The target was the DUF1659 domain-containing protein from Clostridium.

Target sequence: MIIDNLKSLSLTIEIENGVNSKGEKIFKKRTFSGIRLDAPYENIYNVADAISEILETETGEFLLNKTISIEKTLDEE

Starting nanobody binder, numbered sequentially along the chain: QVKLEESGGGLVQAGRSLRLSCAASEHFSRLSAIGWFRQAPGKERESVAVISLVIGGTSYADSVKGRFTISRDNAKKTLYLQMNSLKPEDTAVYYCAARRLGSDKKLSWGQGTQVTVSS

Here is the predicted structure of the unmutated complex.
């Protein structure tokens, strides 16, 4: 049987950072690393939303980054 | 509001290290976030390093990643910023800021401590 294990969790907030020479909006990223693996998505979203309210510029997406290992178990029938 | 008091600033040569402290009036269990901000002359205040106390995790500005480390001592109600490999562009007033748990979204700010990095 193949199982997965969540190994790390981070949150990235896209923040407007001016425009390029073609007039297109550019974004920088602010990342929170080392988030608790058991943090509920609702809490993560609420933290991201609270951070975006502190910022003076518009934010883009809130991105959740997961690293998951997969492994084969010896636990078979 | 939580009361915050920074210390540890001063004049330091480029390439050297400095550690800032921030004493909080409340236990960190009553806070949703705590961190360091800085403002250089003629520039807007920027977030340097922040700890989320709700979800865990830390965030650093790109300009300080790998050089600065935020940490805390819950028992002493103290937040730290270890600043290594200091550069003249790190010269600023450094502020401690915190937000309490609950619906109050306002940040509480310390008075600030001056860090000056000479070349």
């Amino acid at each position: 049987m193949i199982i997965d294990n969540l190994k790390s969790l981070s949150l990235t907030i896209e923040i407007e950072n001016g425009v390029n020479s073609k007039g297109e909006k550019i974004f920088k990223k602010r990342t929170f690393s080392g988030i608790r693996l058991d943090a509920p998505y609702e809490n993560i979203y609420n933290v991201a939303d609270a951070i975006s309210e502190i910022l003076e510029t518009e934010t883009g997406e809130f991105l959740l980054n997961k690293t998951i290992s997969i492994e084969k178990t010896l636990d078979e029938e | 509001q939580v009361k915050l008091e920074e210390s540890g600033g001063g004049l330091v040569q480029a390439g050297r290290s400095l550690r800032l402290s921030c004493a909080a009036s409340e236990h960190f269990s009553r806070l949703s976030a705590i961190g360091w901000f800085r403002q250089a002359p003629g520039k807007e205040r920027e977030s340097v390093a922040v700890i989320s106390l709700v979800i865990g995790g830390t965030s650093y500005a790109d300009s300080v990643k790998g050089r600065f480390t935020i940490s805390r001592d819950n028992a002493k109600k103290t937040l730290y910023l270890q600043m290594n490999s200091l550069k003249p562009e790190d010269t600023a007033v450094y502020y401690c800021a915190a937000r309490r748990l609950g619906s109050d979204k306002k940040l509480s700010w310390g008075q600030g401590t001056q860090v000056t990095v000479s070349s």

All structures and binding changes were predicted computationally, and none was measured experimentally.

## Design 1

G57A and T58D altered the binder's CDR2, where Gly57 and Thr58 formed backbone hydrogen bonds with target Gly34 and Ser33, respectively. The variant was predicted to engage the target far less strongly than the template, the best design so far. No reliable binding mode emerged. An added methyl or negative charge may have disturbed the backbone pairing.

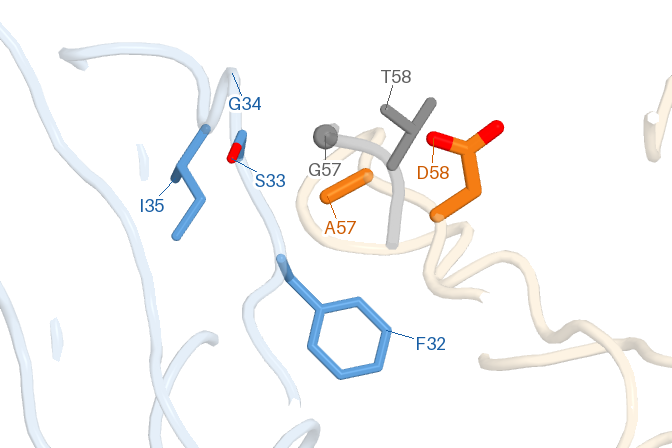
G57A and T58D near target Phe32 to Ile35, with old side chains gray, new ones orange and target residues blue. Dashes in these pictures mark polar contacts in a single prediction; only those that persist from model to model count as bonds in the text.

## Design 2

I55V and T58N replaced Thr58 and CDR2 Ile55, which packed against target Ile35, Ala39, Asn43, Ile44 and Val47 and bonded backbone to backbone with Arg36. Together they compromised predicted affinity. The binder's placement was uncertain, and neither swap could be singled out.

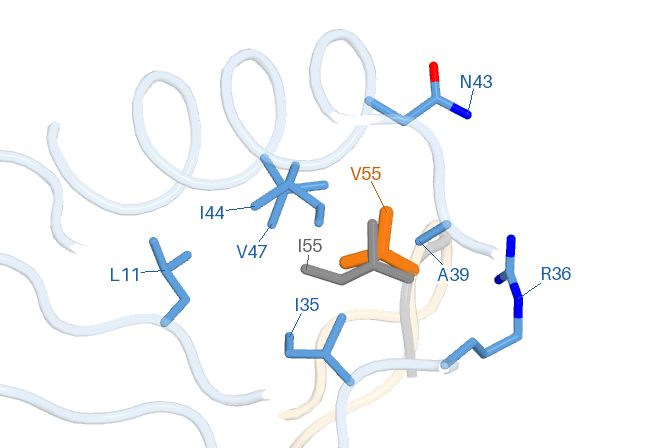
I55V near target Ile35, Ala39, Ile44 and Val47.

## Design 3

A33S changed a CDR1 residue without stable target contact, and S52L a CDR2 serine resting on target Phe32. Predicted binding favored the variant, which became the template. Leu52 reached target Val47 and Ile51 as well as Phe32, while binder Ser33 remained unengaged. Better filling of this hydrophobic patch plausibly outweighed two lost contacts, binder Val54 with target Val47 and binder Tyr60 with target Arg30, although S52L was not tested alone.

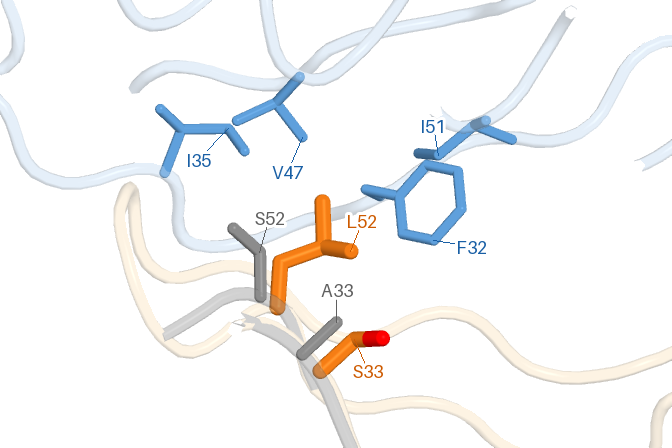
S52L and A33S, with target Phe32, Val47 and Ile51.

## Design 4

V54I replaced a CDR2 valine whose backbone bonded to target Arg36, and R99Y a CDR3 arginine that grazed target Ala50 and Ile54. The variant engaged the target more strongly in the prediction and was carried forward. Binder Ile54 kept the bond and regained Val47, while Tyr99 packed against target Ile54. Either addition of nonpolar contact with the target helix could have helped.

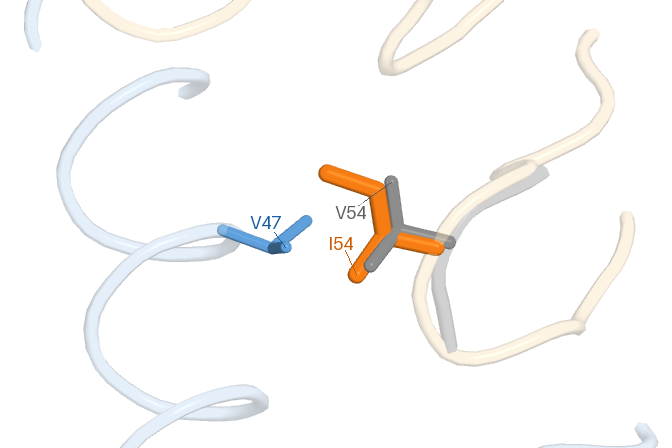
V54I beside target Val47.

## Design 5

G57I and S59D replaced the glycine paired with target Gly34 and CDR2 Ser59, which touched target Phe32 and hydrogen-bonded to the Thr31 backbone. Predicted affinity was severely compromised. No dependable complex was obtained, perhaps because the closely paired backbones left little room for a branched side chain or a carboxylate.

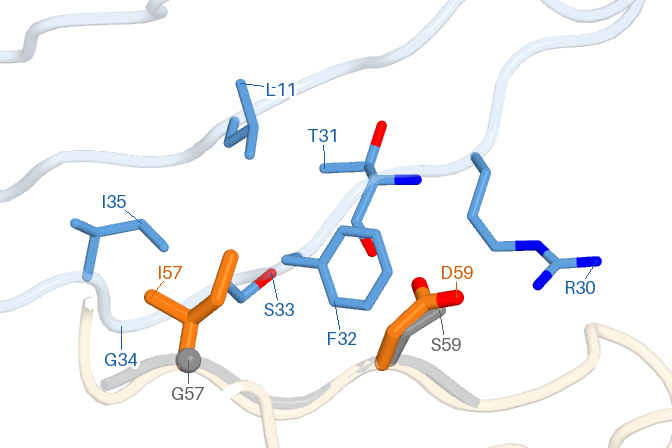
G57I and S59D, overlaid on the earlier pose near target Arg30 to Ile35.

## Design 6

G57Y alone changed the glycine bonded to target Gly34. The template held a large advantage in predicted binding, and the variant could not be placed reliably. Every Gly57 replacement had fared poorly, suggesting a need for glycine's small size or backbone freedom.

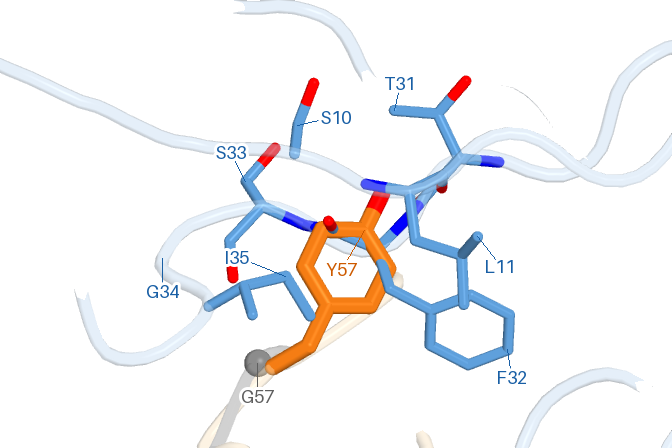
G57Y, overlaid on the earlier pose near target Phe32 to Ile35.

## Design 7

Y99L replaced the tyrosine lying against target Ile54. The variant was predicted to bind about as strongly as the template, which was retained. Leucine made the same contact, implying that nonpolar surface mattered more here than the ring or hydroxyl.

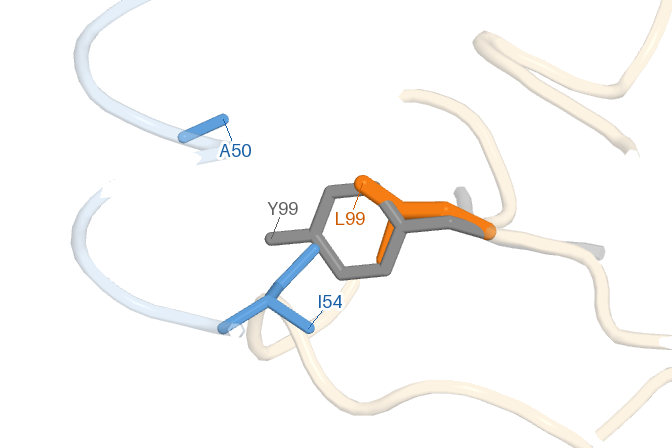
Y99L beside target Ala50 and Ile54.

## Design 8

L52H replaced the leucine contacting target Phe32, Val47 and Ile51, and K105H the CDR3 lysine salt-bridged to target Glu53. The pair sharply reduced predicted affinity. The binding mode was unresolved. Histidine, being polar and mostly uncharged, probably substituted poorly for the hydrophobic contact, the ion pair or both.

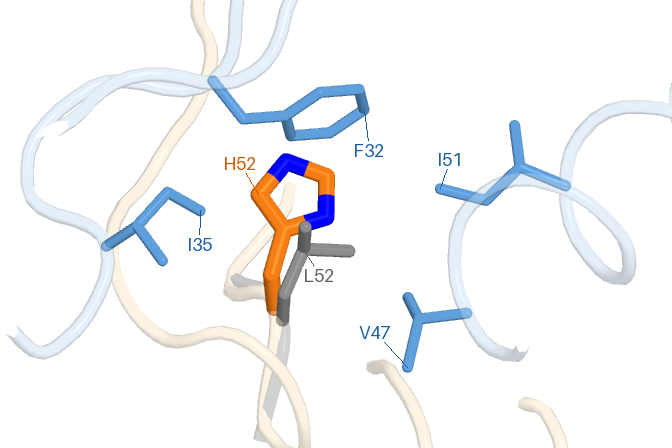
L52H, overlaid on the earlier pose near target Phe32, Val47 and Ile51.

## Design 9

L52E and I55T changed two aliphatic residues that both touched target Val47, among other nonpolar neighbors. Predicted binding heavily favored the template. No trustworthy pose was found, consistent with the cost of burying a charge and a hydroxyl in a hydrophobic surface.

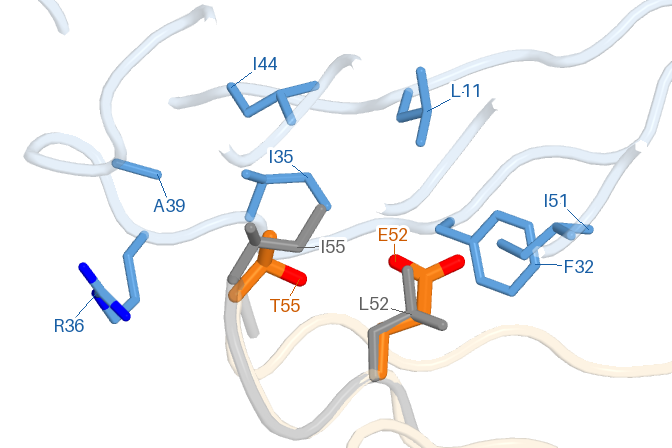
L52E and I55T, overlaid on the earlier pose near target Phe32, Ile35, Ile44 and Ile51.

## Design 10

S59I alone replaced the serine contacting target Thr31 and Phe32. Modelled engagement was much weaker than the template's, and the binder had no well-defined position. Isoleucine could not supply serine's side-chain hydrogen bond and may also have crowded the target strand.

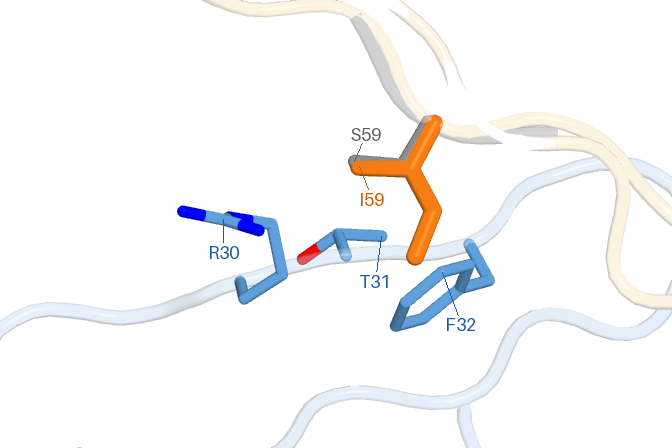
S59I, overlaid on the earlier pose near target Arg30, Thr31 and Phe32.

## Design 11

G56W, at a CDR2 glycine that brushed target Gly34, Ile35 and Arg36, was combined with S59I beside target Thr31 and Phe32. Expected affinity fell steeply, with no credible pose. Because S59I had done this alone, the tryptophan's effect remained unknown.

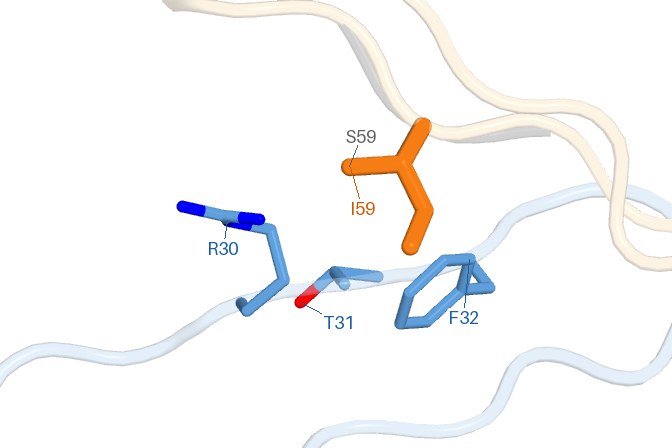
S59I, overlaid on the earlier pose with target Arg30, Thr31 and Phe32.

## Design 12

L52V shortened the residue spanning target Phe32, Val47 and Ile51, while Y99H replaced the tyrosine on target Ile54. The predicted advantage lay strongly with the template. Val52 no longer reached Ile51, His99 made no lasting contact, and binder Gly57 lost its bond to target Gly34. Reduced hydrophobic coverage at either site may have loosened the interface.

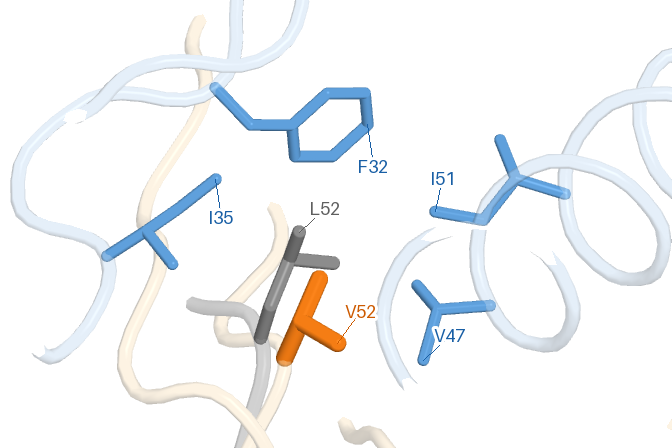
L52V near target Phe32, Val47 and Ile51.

## Design 13

S32N replaced a CDR1 serine that had no persistent target contact. The variant was predicted to bind more strongly and became the template. Asn32 only skimmed target Val47 and Ala50, but binder Tyr99 gained packing against Ala50. The benefit may therefore have been indirect, through the positioning of neighboring loops.

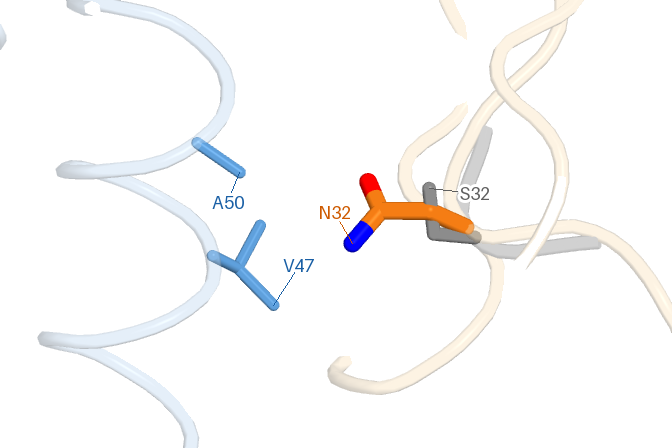
S32N near target Val47 and Ala50.

## Design 14

I55F replaced the isoleucine nestled among target Ile35, Ala39, Asn43, Ile44 and Val47. Predicted affinity was greatly diminished, and no convincing complex resulted. The rigid ring was probably too bulky for this pocket, despite being hydrophobic.

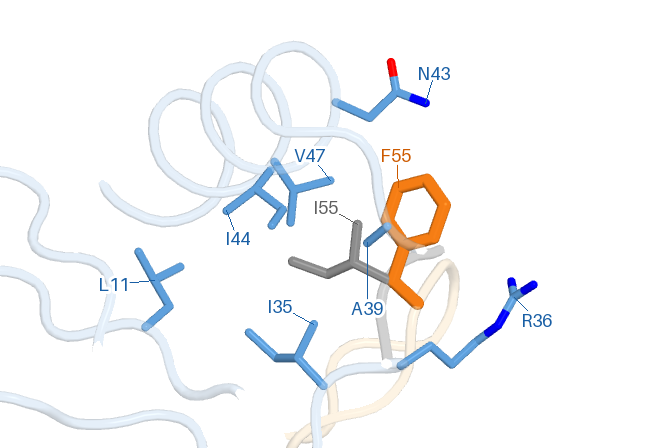
I55F among target Ile35, Ala39, Ile44 and Val47.

## Design 15

I54H replaced the binder isoleucine contacting target Arg36 and Val47, and G56P the glycine lightly touching target Gly34 to Arg36. The template was far ahead in predicted binding. The variant's pose was indeterminate. Proline may have distorted CDR2, or histidine may have suited Val47 poorly.

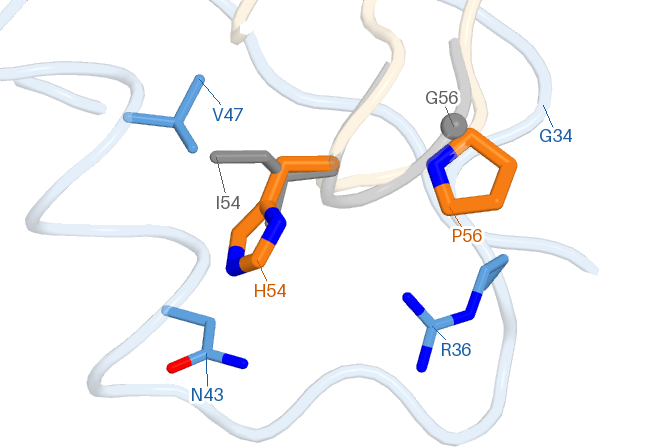
I54H and G56P, overlaid on the earlier pose near target Gly34, Arg36 and Val47.

## Design 16

I55L changed the pocket-filling isoleucine, and T58Q the threonine paired with target Ser33. The variant was predicted to engage the target much less strongly. Both backbone bonds survived, but Leu55 lost target Ala39, and binder Leu52 and Ile54 lost target Ile51 and Val47, respectively. This suggested a shift in how CDR2 was seated.

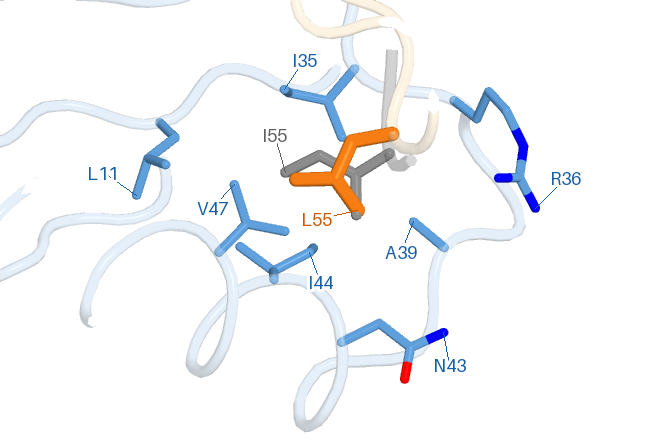
I55L near target Ile35, Ala39, Ile44 and Val47.

## Design 17

I55L was introduced alone at the residue packed between target Ile35 and the helix. Predicted affinity was again severely compromised. The same packing contacts disappeared, so T58Q was not needed for the loss. Since leucine and isoleucine are isomers, the pocket appeared sensitive to side-chain shape.

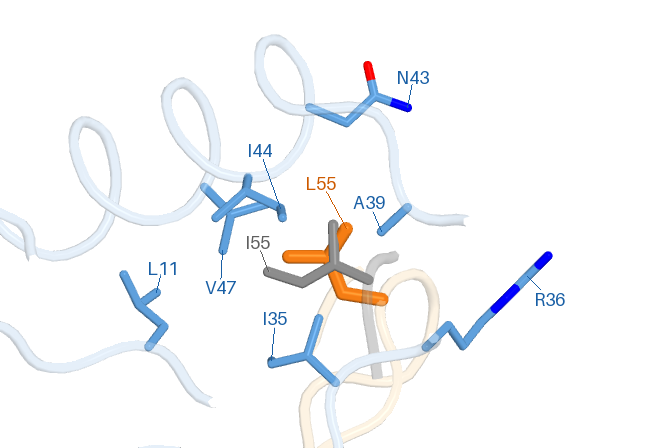
I55L alone, with target Ile35, Ala39, Ile44 and Val47.

## Design 18

I55V shortened the same pocket residue, and L107V a CDR3 leucine resting on target Ile54. Predicted binding strongly favored the template. Both valines kept their predecessors' partners, and binder Phe37 gained target Ile54, while binder Lys105 lost its packing against target Glu53. These modest changes did not readily explain so large a decline.

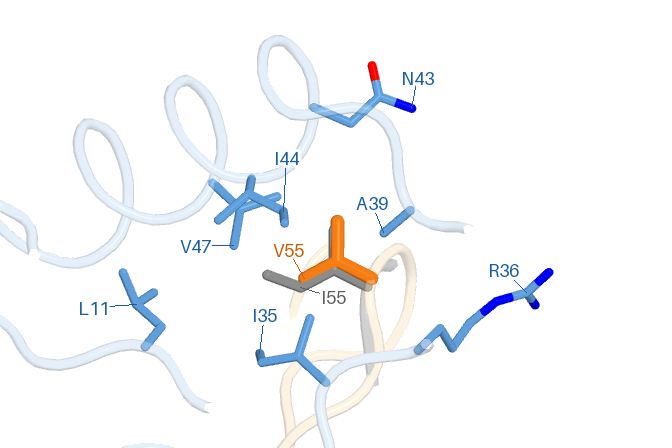
I55V near target Ile35, Ala39, Ile44 and Val47.

## Overall result

Design 13 was the best, carrying S32N, A33S, S52L, V54I and R99Y. It was predicted to bind far better than the starting nanobody, with moderate confidence in the modelled interface.

Final sequence: QVKLEESGGGLVQAGRSLRLSCAASEHFSRLNSIGWFRQAPGKERESVAVILLIIGGTSYADSVKGRFTISRDNAKKTLYLQMNSLKPEDTAVYYCAAYRLGSDKKLSWGQGTQVTVSS

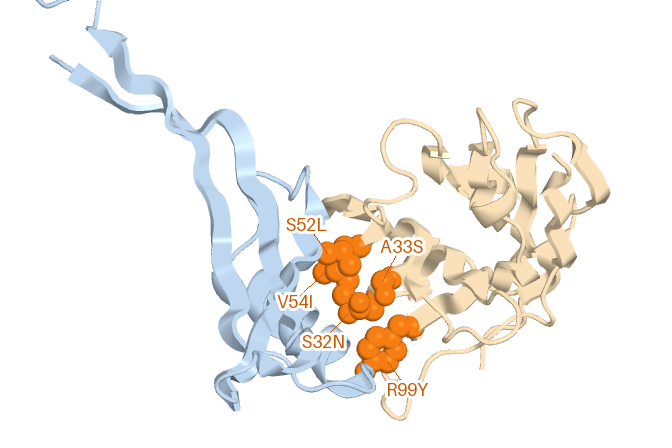
The final complex, with the target pale blue, the binder pale orange and side chains differing from the start as orange spheres.

## Features favored by the target

The predictions favored a CDR2 that paired with the target backbone while filling the adjacent hydrophobic surface. Binder Ile55, Gly57 and Thr58 bonded backbone to backbone with target Arg36, Gly34 and Ser33, respectively. Glycine was preferred at binder position 57, and a small hydrogen-bonding serine at 59. Position 55 favored isoleucine specifically: leucine and phenylalanine each fared much worse alone, and valine and threonine fared poorly in combinations. The best design also had Leu52 spanning target Phe32, Val47 and Ile51, and binder Ile54 against Val47.

Along the target helix, binder position 99 accepted tyrosine or leucine against target Ile54, which binder Leu107 also covered. Binder Lys105 complemented target Glu53, and Asn32 helped at the periphery. In the framework, binder Ser47 hydrogen-bonded to target Arg30, although its importance was untested.

The predictions argued against adding bulk at binder positions 57 and 59 or reshaping 55. Less directly, because the evidence came from paired swaps, they also disfavored polar or shorter residues at 52 and charged or polar replacements elsewhere on the hydrophobic contact surface.